Side-chain changes in a minibinder against an Ig-like domain

The surface covered by the binder was formed mostly by β-strands, with a patch of valine, isoleucine and phenylalanine side chains bordered by polar and charged groups. It belonged to an Ig-like domain-containing protein from jawed vertebrates (Gnathostomata), and the sequence used may be just one domain of that protein. All structures and binding effects described here were predicted by computation, and none was measured in an experiment.

Target sequence: MVSLVCSNVSPSLPLSLVPAPPRFTKVPVDQIGVSGGVVSFVCQATGDPKPRVSWNKKGKKVNSQRIETIEFDEGAGAVLRIQPLRAPRDENIYECVAENSEGEVNVNAKLSIIRGESLDGAS

Starting minibinder, 87 residues: DKDVIIVIILLKKMNMKNAKKIYLIIMKVMEKIMKKIKNKELMELKKRLKPAKVLAEHAYIQYQQRPSSSNFNAIKLQIQKFIKVAQ

Computed backbone of the complex, before any changes:
Amino acid sequence: MVSLVCSNVSPSLPLSLVPAPPRFTKVPVDQIGVSGGVVSFVCQATGDPKPRVSWNKKGKKVNSQRIETIEFDEGAGAVLRIQPLRAPRDENIYECVAENSEGEVNVNAKLSIIRGESLDGAS
Amino acid sequence: DKDVIIVIILLKKMNMKNAKKIYLIIMKVMEKIMKKIKNKELMELKKRLKPAKVLAEHAYIQYQQRPSSSNFNAIKLQIQKFIKVAQ
Repeated sequence: MVSLVCSNVSPSLPLSLVPAPPRFTKVPVDQIGVSGGVVSFVCQATGDPKPRVSWNKKGKKVNSQRIETIEFDEGAGAVLRIQPLRAPRDENIYECVAENSEGEVNVNAKLSIIRGESLDGAS
Repeated sequence: DKDVIIVIILLKKMNMKNAKKIYLIIMKVMEKIMKKIKNKELMELKKRLKPAKVLAEHAYIQYQQRPSSSNFNAIKLQIQKFIKVAQ
């Protein structure tokens, strides 16, 4: 690495410019939501080329009127937002996938839902 | 925009004692700002505003679950990012 490559390339080249498979910089946290409420999961990755982050449920991309994916960081981050929460339908393990030409990584986050009428009445 | 100025003022007043009340008002005004964007050239601005609003919402959800100065400051940080895009 030190010999010919260093003479032809700037010695200050950032690691993010070297081809690299994705790695997560922000992993989603398991969420507990209230029925009828809102929950979100945040996922973000880095790599070169810049990875694309997406959200799956049971191996399928999530997409519905209640389930929205909001991309940020030019697609290298994504928020999965569910509103209104419906139990038991939405209780699941959701998968964040980050991929580029160098590889793919994934991580799971669990959603649990408490019945909202009992908790809304208590607050 | 008047509504952006309102968010700035409310954010300066926001603290842990009034966090819920001020947050709810800010979120309504932020939604109002986004709904005003109608023409096609401004739709790209809306695409930048929406992630910032949703990330602020996420930070508030985390603060609700675990109130701390760190999680409170995360709310303010995300709202500041929205303001920067909206200006």

The binder met the target with its third helix. Each variant was built from and compared with the baseline, the best design up to that point. All changes were in the binder, and target residues are identified as such.

Variant 1 was K50->R/V54->M/H58->F/Q65->R. K50 had formed a salt bridge with target E68, V54 had rested on target I70 and V79, and H58 and Q65 had hydrogen-bonded to target S40 and I32, respectively. Predicted binding was greatly reduced, and no reliable binding mode emerged. Phenylalanine cannot reproduce histidine's hydrogen bonds, which may have contributed.

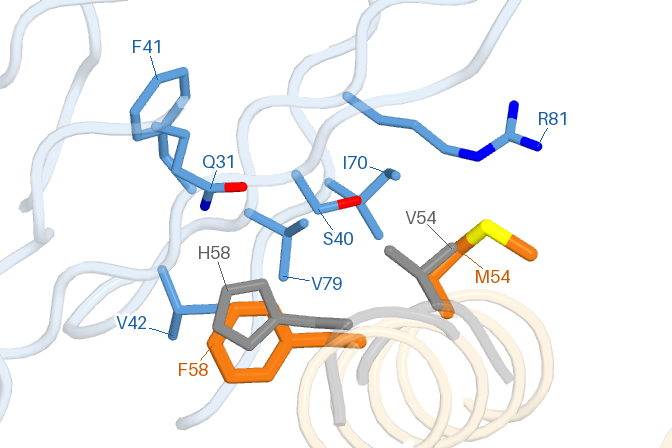
H58->F and V54->M near target S40, V42, I70 and V79, with old side chains gray, new ones orange and target residues blue. Throughout, dashed lines are the polar contacts of just the one model drawn; the text follows the consensus of the predictions, so the two can differ.

Variant 2 carried L55->M/H58->V/I61->L/Q65->S. L55 had lain against target V42, F72 and V79, and I61 against target V38, while H58 and Q65 supplied hydrogen bonds. The modelled interaction became much weaker, leaving the binder's placement uncertain. Valine and serine were perhaps too short to reach their predecessors' partners.

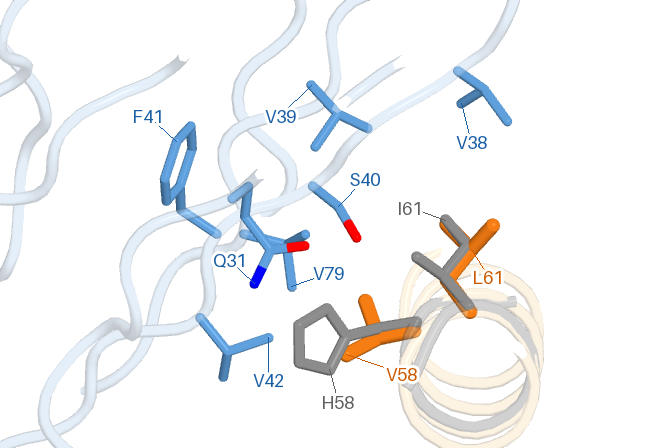
H58->V and I61->L, overlaid on the baseline pose, beside target V38, S40 and V42.

Variant 3 combined E31->K/E44->K/P51->I/I61->Q. Neither glutamate had a lasting contact, whereas P51 had touched target I70 and I61 target V38. Predicted binding was essentially unchanged, and the changes were not kept. I51 met target F72 instead, and Q61 touched target V39 and hydrogen-bonded to the backbone of target S40. L55 lost target F72 and V79, so gains and losses may have cancelled.

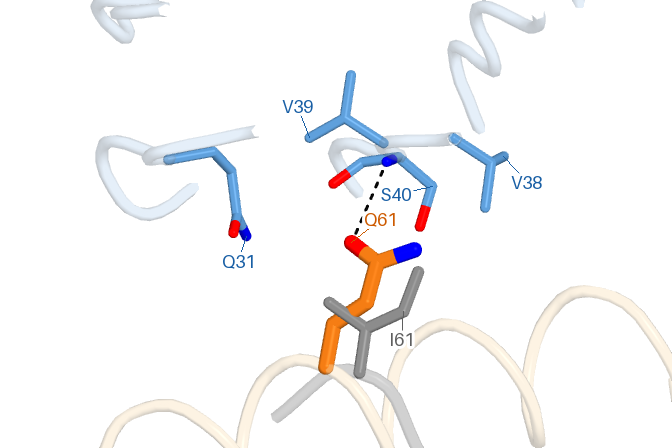
I61->Q with target V38, V39 and S40.

In variant 4, V54->Q/L55->I altered the pair that together covered target V42, I70, F72 and V79. Predicted binding fell sharply, and the complex could not be modelled with confidence. A polar amide may have suited this hydrophobic patch poorly, and isoleucine's branch near the backbone may have hindered packing.

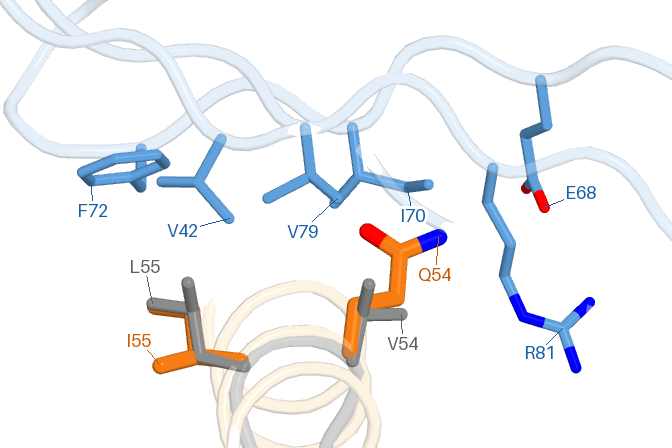
V54->Q and L55->I, overlaid on the baseline pose, facing target V42, I70, F72 and V79.

Variant 5, E57->D/H58->S/I61->Y/Q65->F, replaced the glutamate paired with target R81 and the residues contacting target S40, V38 and I32. The modelled interaction was far weaker, with no dependable pose. Shorter side chains at 57 and 58, or bulky rings at 61 and 65, could have been responsible.

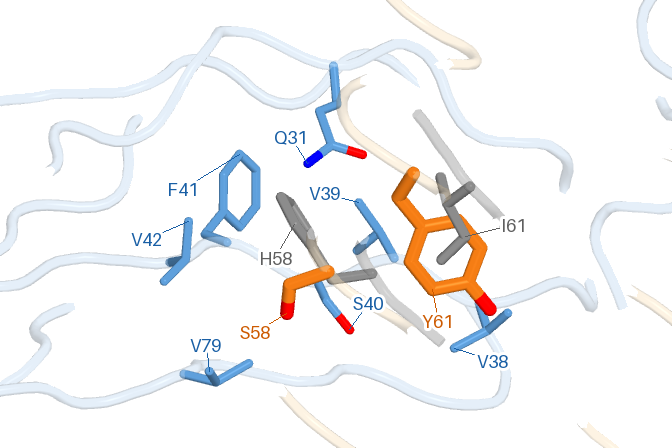
I61->Y and H58->S near target V38, S40 and V42.

Variant 6 introduced E57->I/H58->N. E57 had formed the salt bridge to target R81, and H58 had bonded to both the backbone and side chain of target S40 while leaning on target V42. A large drop in predicted binding followed, and the pose was unresolved. Isoleucine cannot pair with arginine's charge, and asparagine, though polar, probably lacked the histidine ring's reach and packing surface.

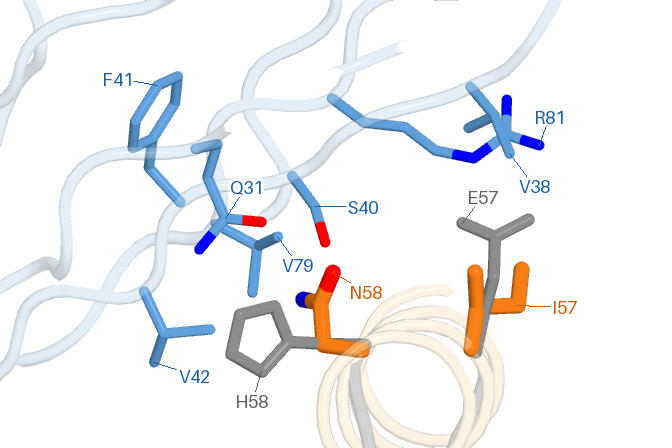
H58->N and E57->I, overlaid on the baseline pose, with target S40, V42 and R81.

Variant 7, E57->Y/Q62->N, changed the salt-bridge partner of target R81 and the hydrogen-bond partner of target Q31. The modelled interaction weakened greatly, and no new contacts could be trusted. Losing the negative charge and shortening the amide side chain were both plausible causes.

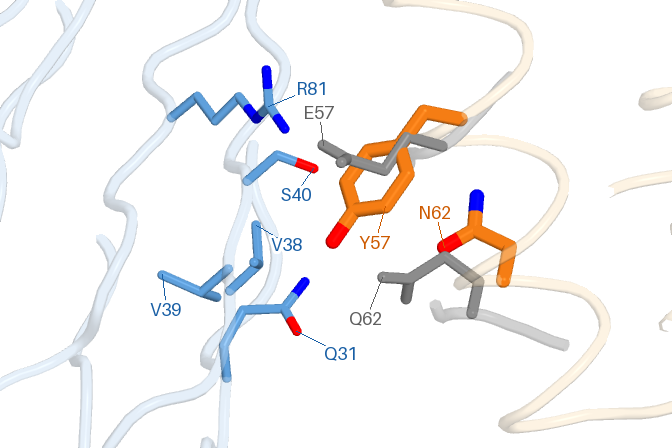
E57->Y and Q62->N beside target Q31, V38 and R81.

Variant 8 was K50->N/H58->I/I61->N/Q65->Y, at positions that had engaged target E68, S40, V38 and I32, respectively. Predicted binding was much reduced, and the binder had no well-defined position. Removing a salt bridge together with the histidine's hydrogen bonds probably cost too much, although no single change could be blamed.

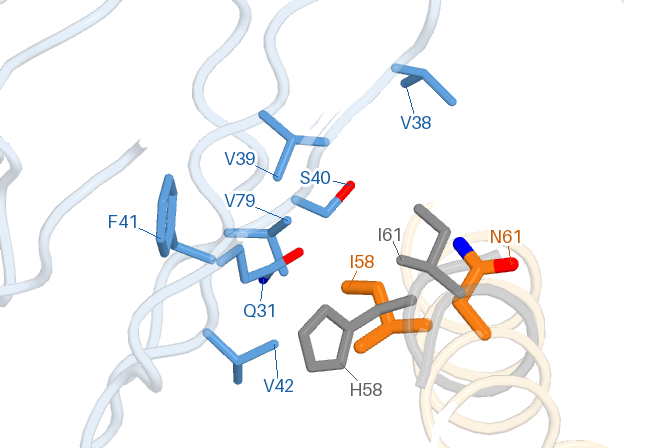
H58->I and I61->N near target V38, S40 and V42.

Variant 9 carried R48->K/H58->N/I61->Q/F82->Y. R48 and F82 had made no persistent contact, while H58 had engaged target S40 and V42, and I61 target V38. The modelled interaction got weaker, and its geometry was uncertain. Since Q61 had been tolerated in variant 3, the loss of histidine was the likelier cause.

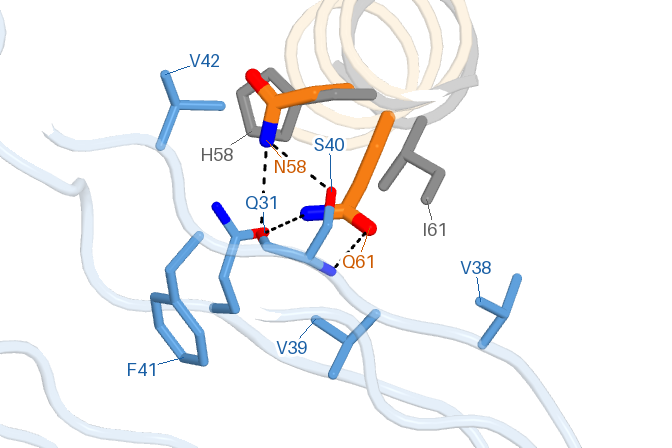
H58->N and I61->Q with target V38, V39, S40 and V42.

In variant 10, K50->R/L55->I/I61->Y/Q62->R replaced the polar partners of target E68 and Q31 and the residues resting on target V42 and V38. Predicted binding dropped steeply, without a credible pose. Keeping H58 was evidently not enough, perhaps because larger side chains crowded the helix face around it.

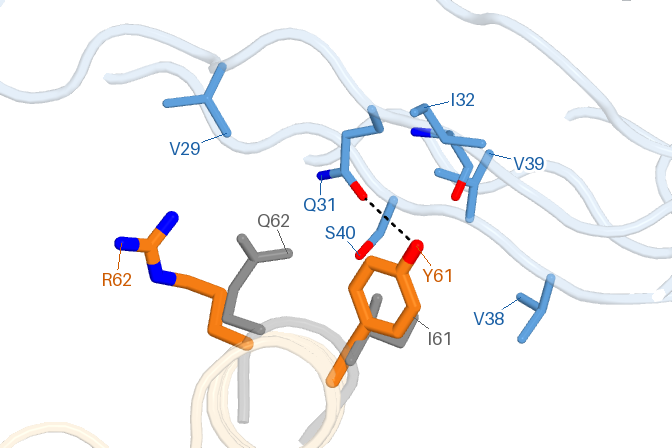
I61->Y and Q62->R beside target Q31, I32 and V38.

Variant 11 combined K50->H/P51->F/V54->I/E57->Y. The first three positions had all touched target I70, and K50 and E57 had formed salt bridges. The modelled interaction was much weaker, and the binder could not be placed reliably. Lost charge pairing or extra bulk around target I70 might explain this. The starting design was still the baseline.

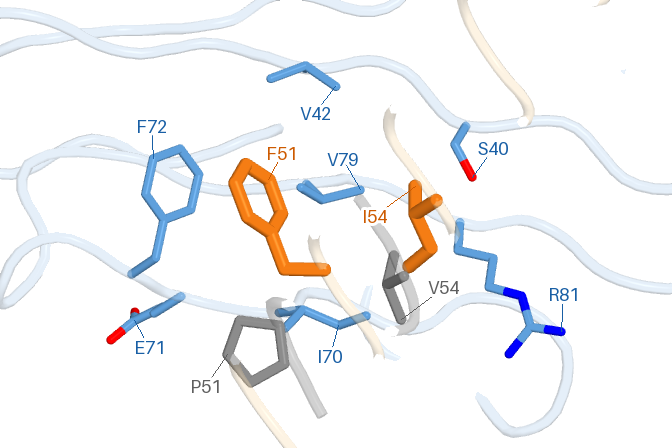
V54->I and P51->F near target I70, F72 and V79.

Variant 12 was E44->K/P51->L. E44 had no stable contact, and P51 had touched target I70. Predicted binding was greatly improved, and this variant became the baseline. L51 reached both I70 and F72 of the target, while K44 stayed out of contact. Elsewhere, R48 gained a salt bridge to target D73, E57 came against target V38, and L55 lost target V79. Leucine probably helped by covering more hydrophobic surface and restoring the helical backbone hydrogen bond that proline cannot donate, although it was not tested alone.

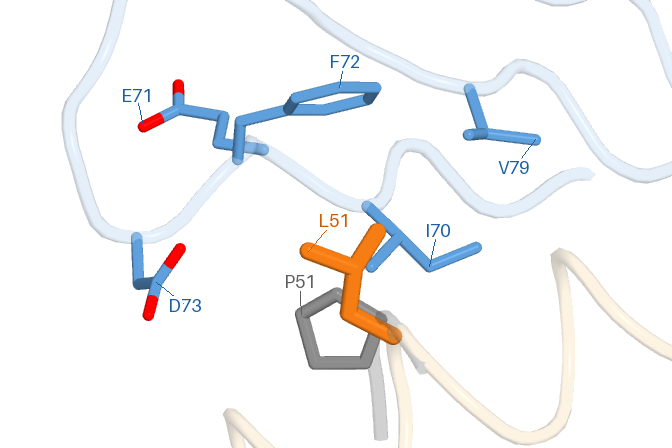
P51->L with target I70, F72 and D73.

Variant 13 carried L24->R/N39->S/K53->Y/I61->N. Of the replaced residues, only I61 had made steady contact, with target V38. The modelled interaction got stronger, and all four changes entered the baseline. N61 hydrogen-bonded to the backbone of target V38, Y53 grazed target R81, and R24 and S39 made no lasting contact. A short amide may suit this exposed backbone, but its share of the gain was not isolated.

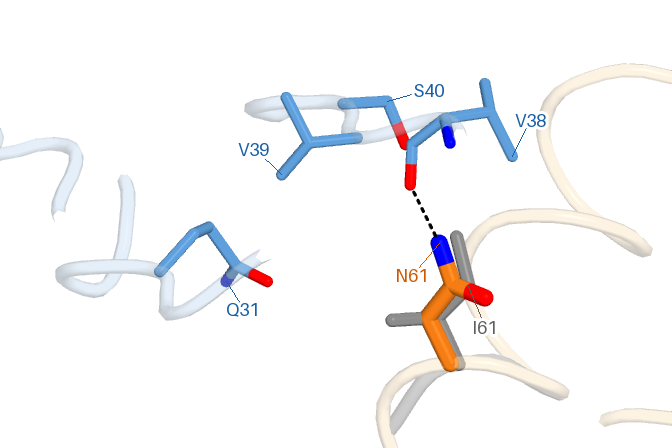
I61->N beside target V38, V39 and S40.

Variant 14 introduced R48->L/L51->M/E57->W/Q65->F. R48 and E57 had paired with target D73 and R81, L51 had covered target I70 and F72, and Q65 had bonded to the backbone of target I32. Predicted binding was severely reduced, with no trustworthy pose. The hydrophobic replacements presumably could not compensate for the polar interactions removed.

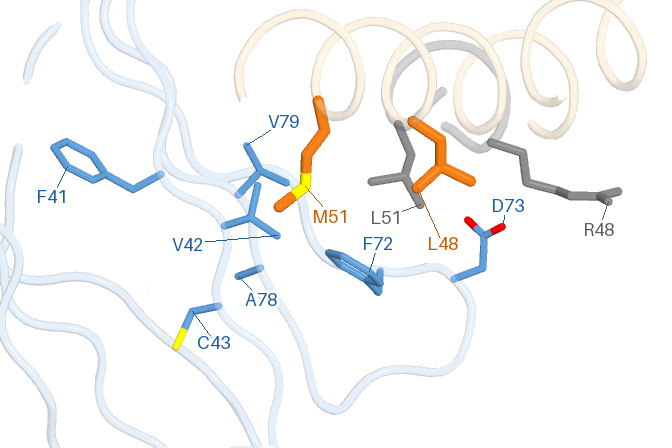
L51->M and R48->L, overlaid on the baseline pose, near target F72, D73 and V79.

Variant 15 was L55->I/E57->D. L55 had rested on target V42, and E57 had lain along target V38 and R81, pairing with the latter's charge. The modelled interaction weakened. I55 only brushed target V42 and V79, and D57 kept the salt bridge but lost the packing, although Q65 gained contacts with target Q31 and I32. Side-chain length and shape therefore seemed to matter even when chemistry was conserved.

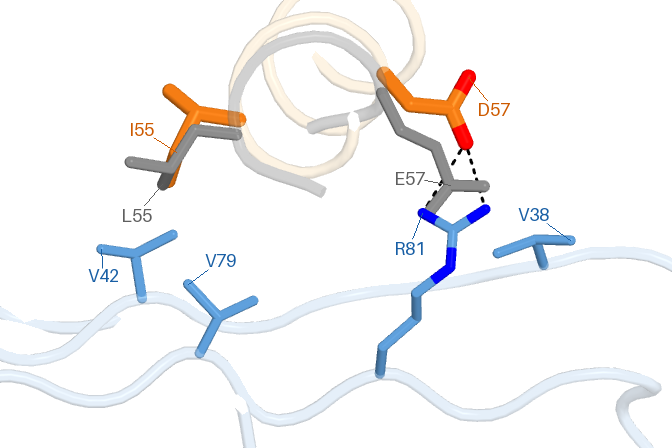
E57->D and L55->I with target V38, V42, V79 and R81.

Variant 16 combined K20->H/K50->M/Y53->D/N61->V. K20 and Y53 had lightly touched target D120 and R81, K50 had engaged target E68 and I70, and N61 had bonded to target V38. Predicted binding fell a long way. H20 and D53 had no steady partners, M50 merely skimmed target E68, and V61 scarcely reached target Q31 and V38. The missing salt bridge and backbone hydrogen bond were the likeliest reasons.

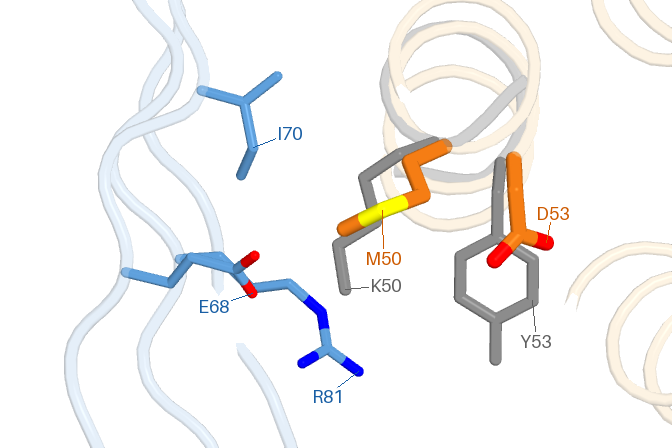
K50->M and Y53->D near target E68, I70 and R81.

In variant 17, R24->M/K50->A/E57->N/Q62->M replaced a residue outside the interface and the partners of target E68, R81 and Q31. The modelled interaction became far weaker, and no clear pose remained. These polar contacts may have been needed to hold the helix in register over the hydrophobic patch.

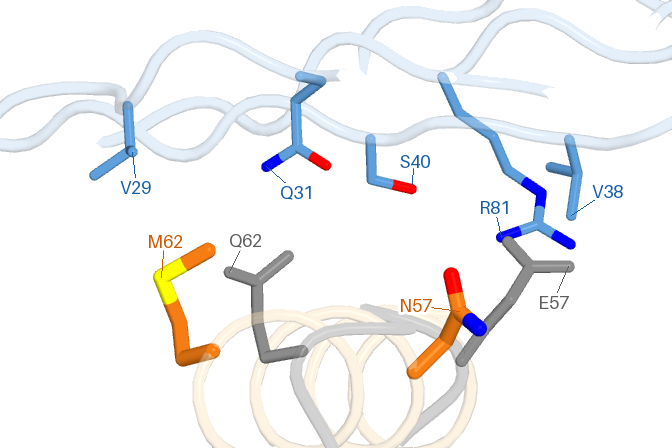
E57->N and Q62->M beside target Q31, V38 and R81.

Variant 18 was K50->Y/V54->Y. K50 had paired with target E68 while lying near the like charge of target R81, and V54 had sat against target I70, V79 and R81. Predicted binding was reduced, and the binder shifted. Y50 made no steady contact, Y54 kept target I70 and R81 but not V79, and L51 lost target I70, while Q65 added contacts with target Q31 and I32. The rings were probably too large for the original fit, and neither replaced the charge pair.

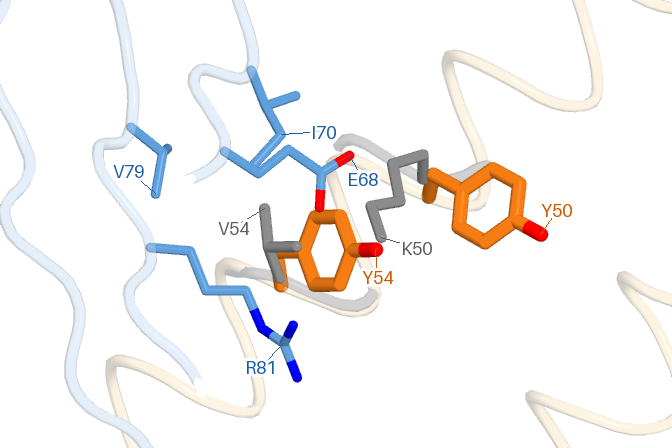
V54->Y and K50->Y with target E68, I70, V79 and R81.

Variant 19 carried R24->E/L51->I. R24 had no regular partner, and L51 had spanned target I70 and F72. Predicted binding stayed about the same, and the baseline was retained. E24 remained out of contact, I51 touched only target F72, and Q65 gained a hydrogen bond to target Q31. Reaching target I70 from position 51 thus seemed dispensable here, and the contacts did not fully explain why variant 3, also with isoleucine, had brought no gain over proline.

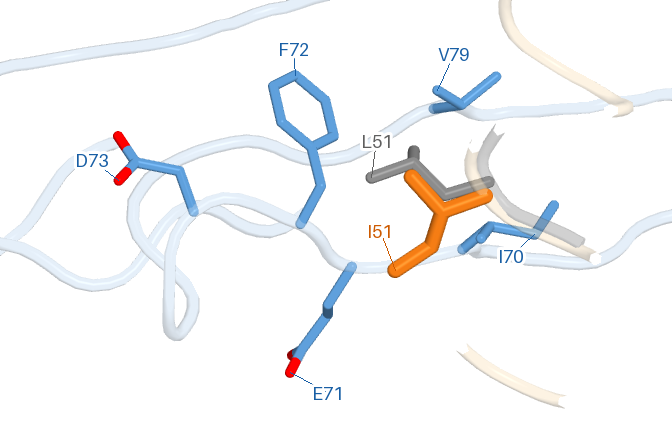
L51->I near target I70, F72 and V79.

The best design overall was variant 13, which carried L24->R/N39->S/E44->K/P51->L/K53->Y/I61->N and had much better predicted binding than the start, with a confidently modelled interface.

Final sequence: DKDVIIVIILLKKMNMKNAKKIYRIIMKVMEKIMKKIKSKELMKLKKRLKLAYVLAEHAYNQYQQRPSSSNFNAIKLQIQKFIKVAQ

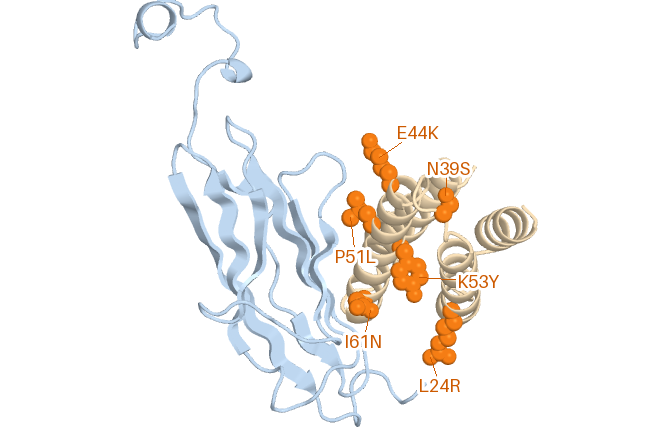
The final complex, with the target pale blue, the binder pale orange and side chains that differ from the start as orange spheres.

For this target, the predictions favored a helix with aliphatic side chains over the hydrophobic patch: leucine or isoleucine at 51 against target F72, a compact valine at 54 against target I70 and V79, and leucine at 55 against target V42. Around them, they favored complementary charges, with R48, K50 and E57 facing target D73, E68 and R81, respectively. Further along, they favored hydrogen-bonding side chains: H58 for target S40, and the amides N61, Q62 and Q65 for the target's V38 backbone, Q31 and I32 backbone. Every variant that replaced K50, V54, L55, E57, H58, Q62 or Q65 had reduced predicted binding, although changes always came in groups, so individual contributions remained inferences. The predictions argued against removing the salt bridges, shortening E57, replacing H58, or placing polar or bulky side chains at 54.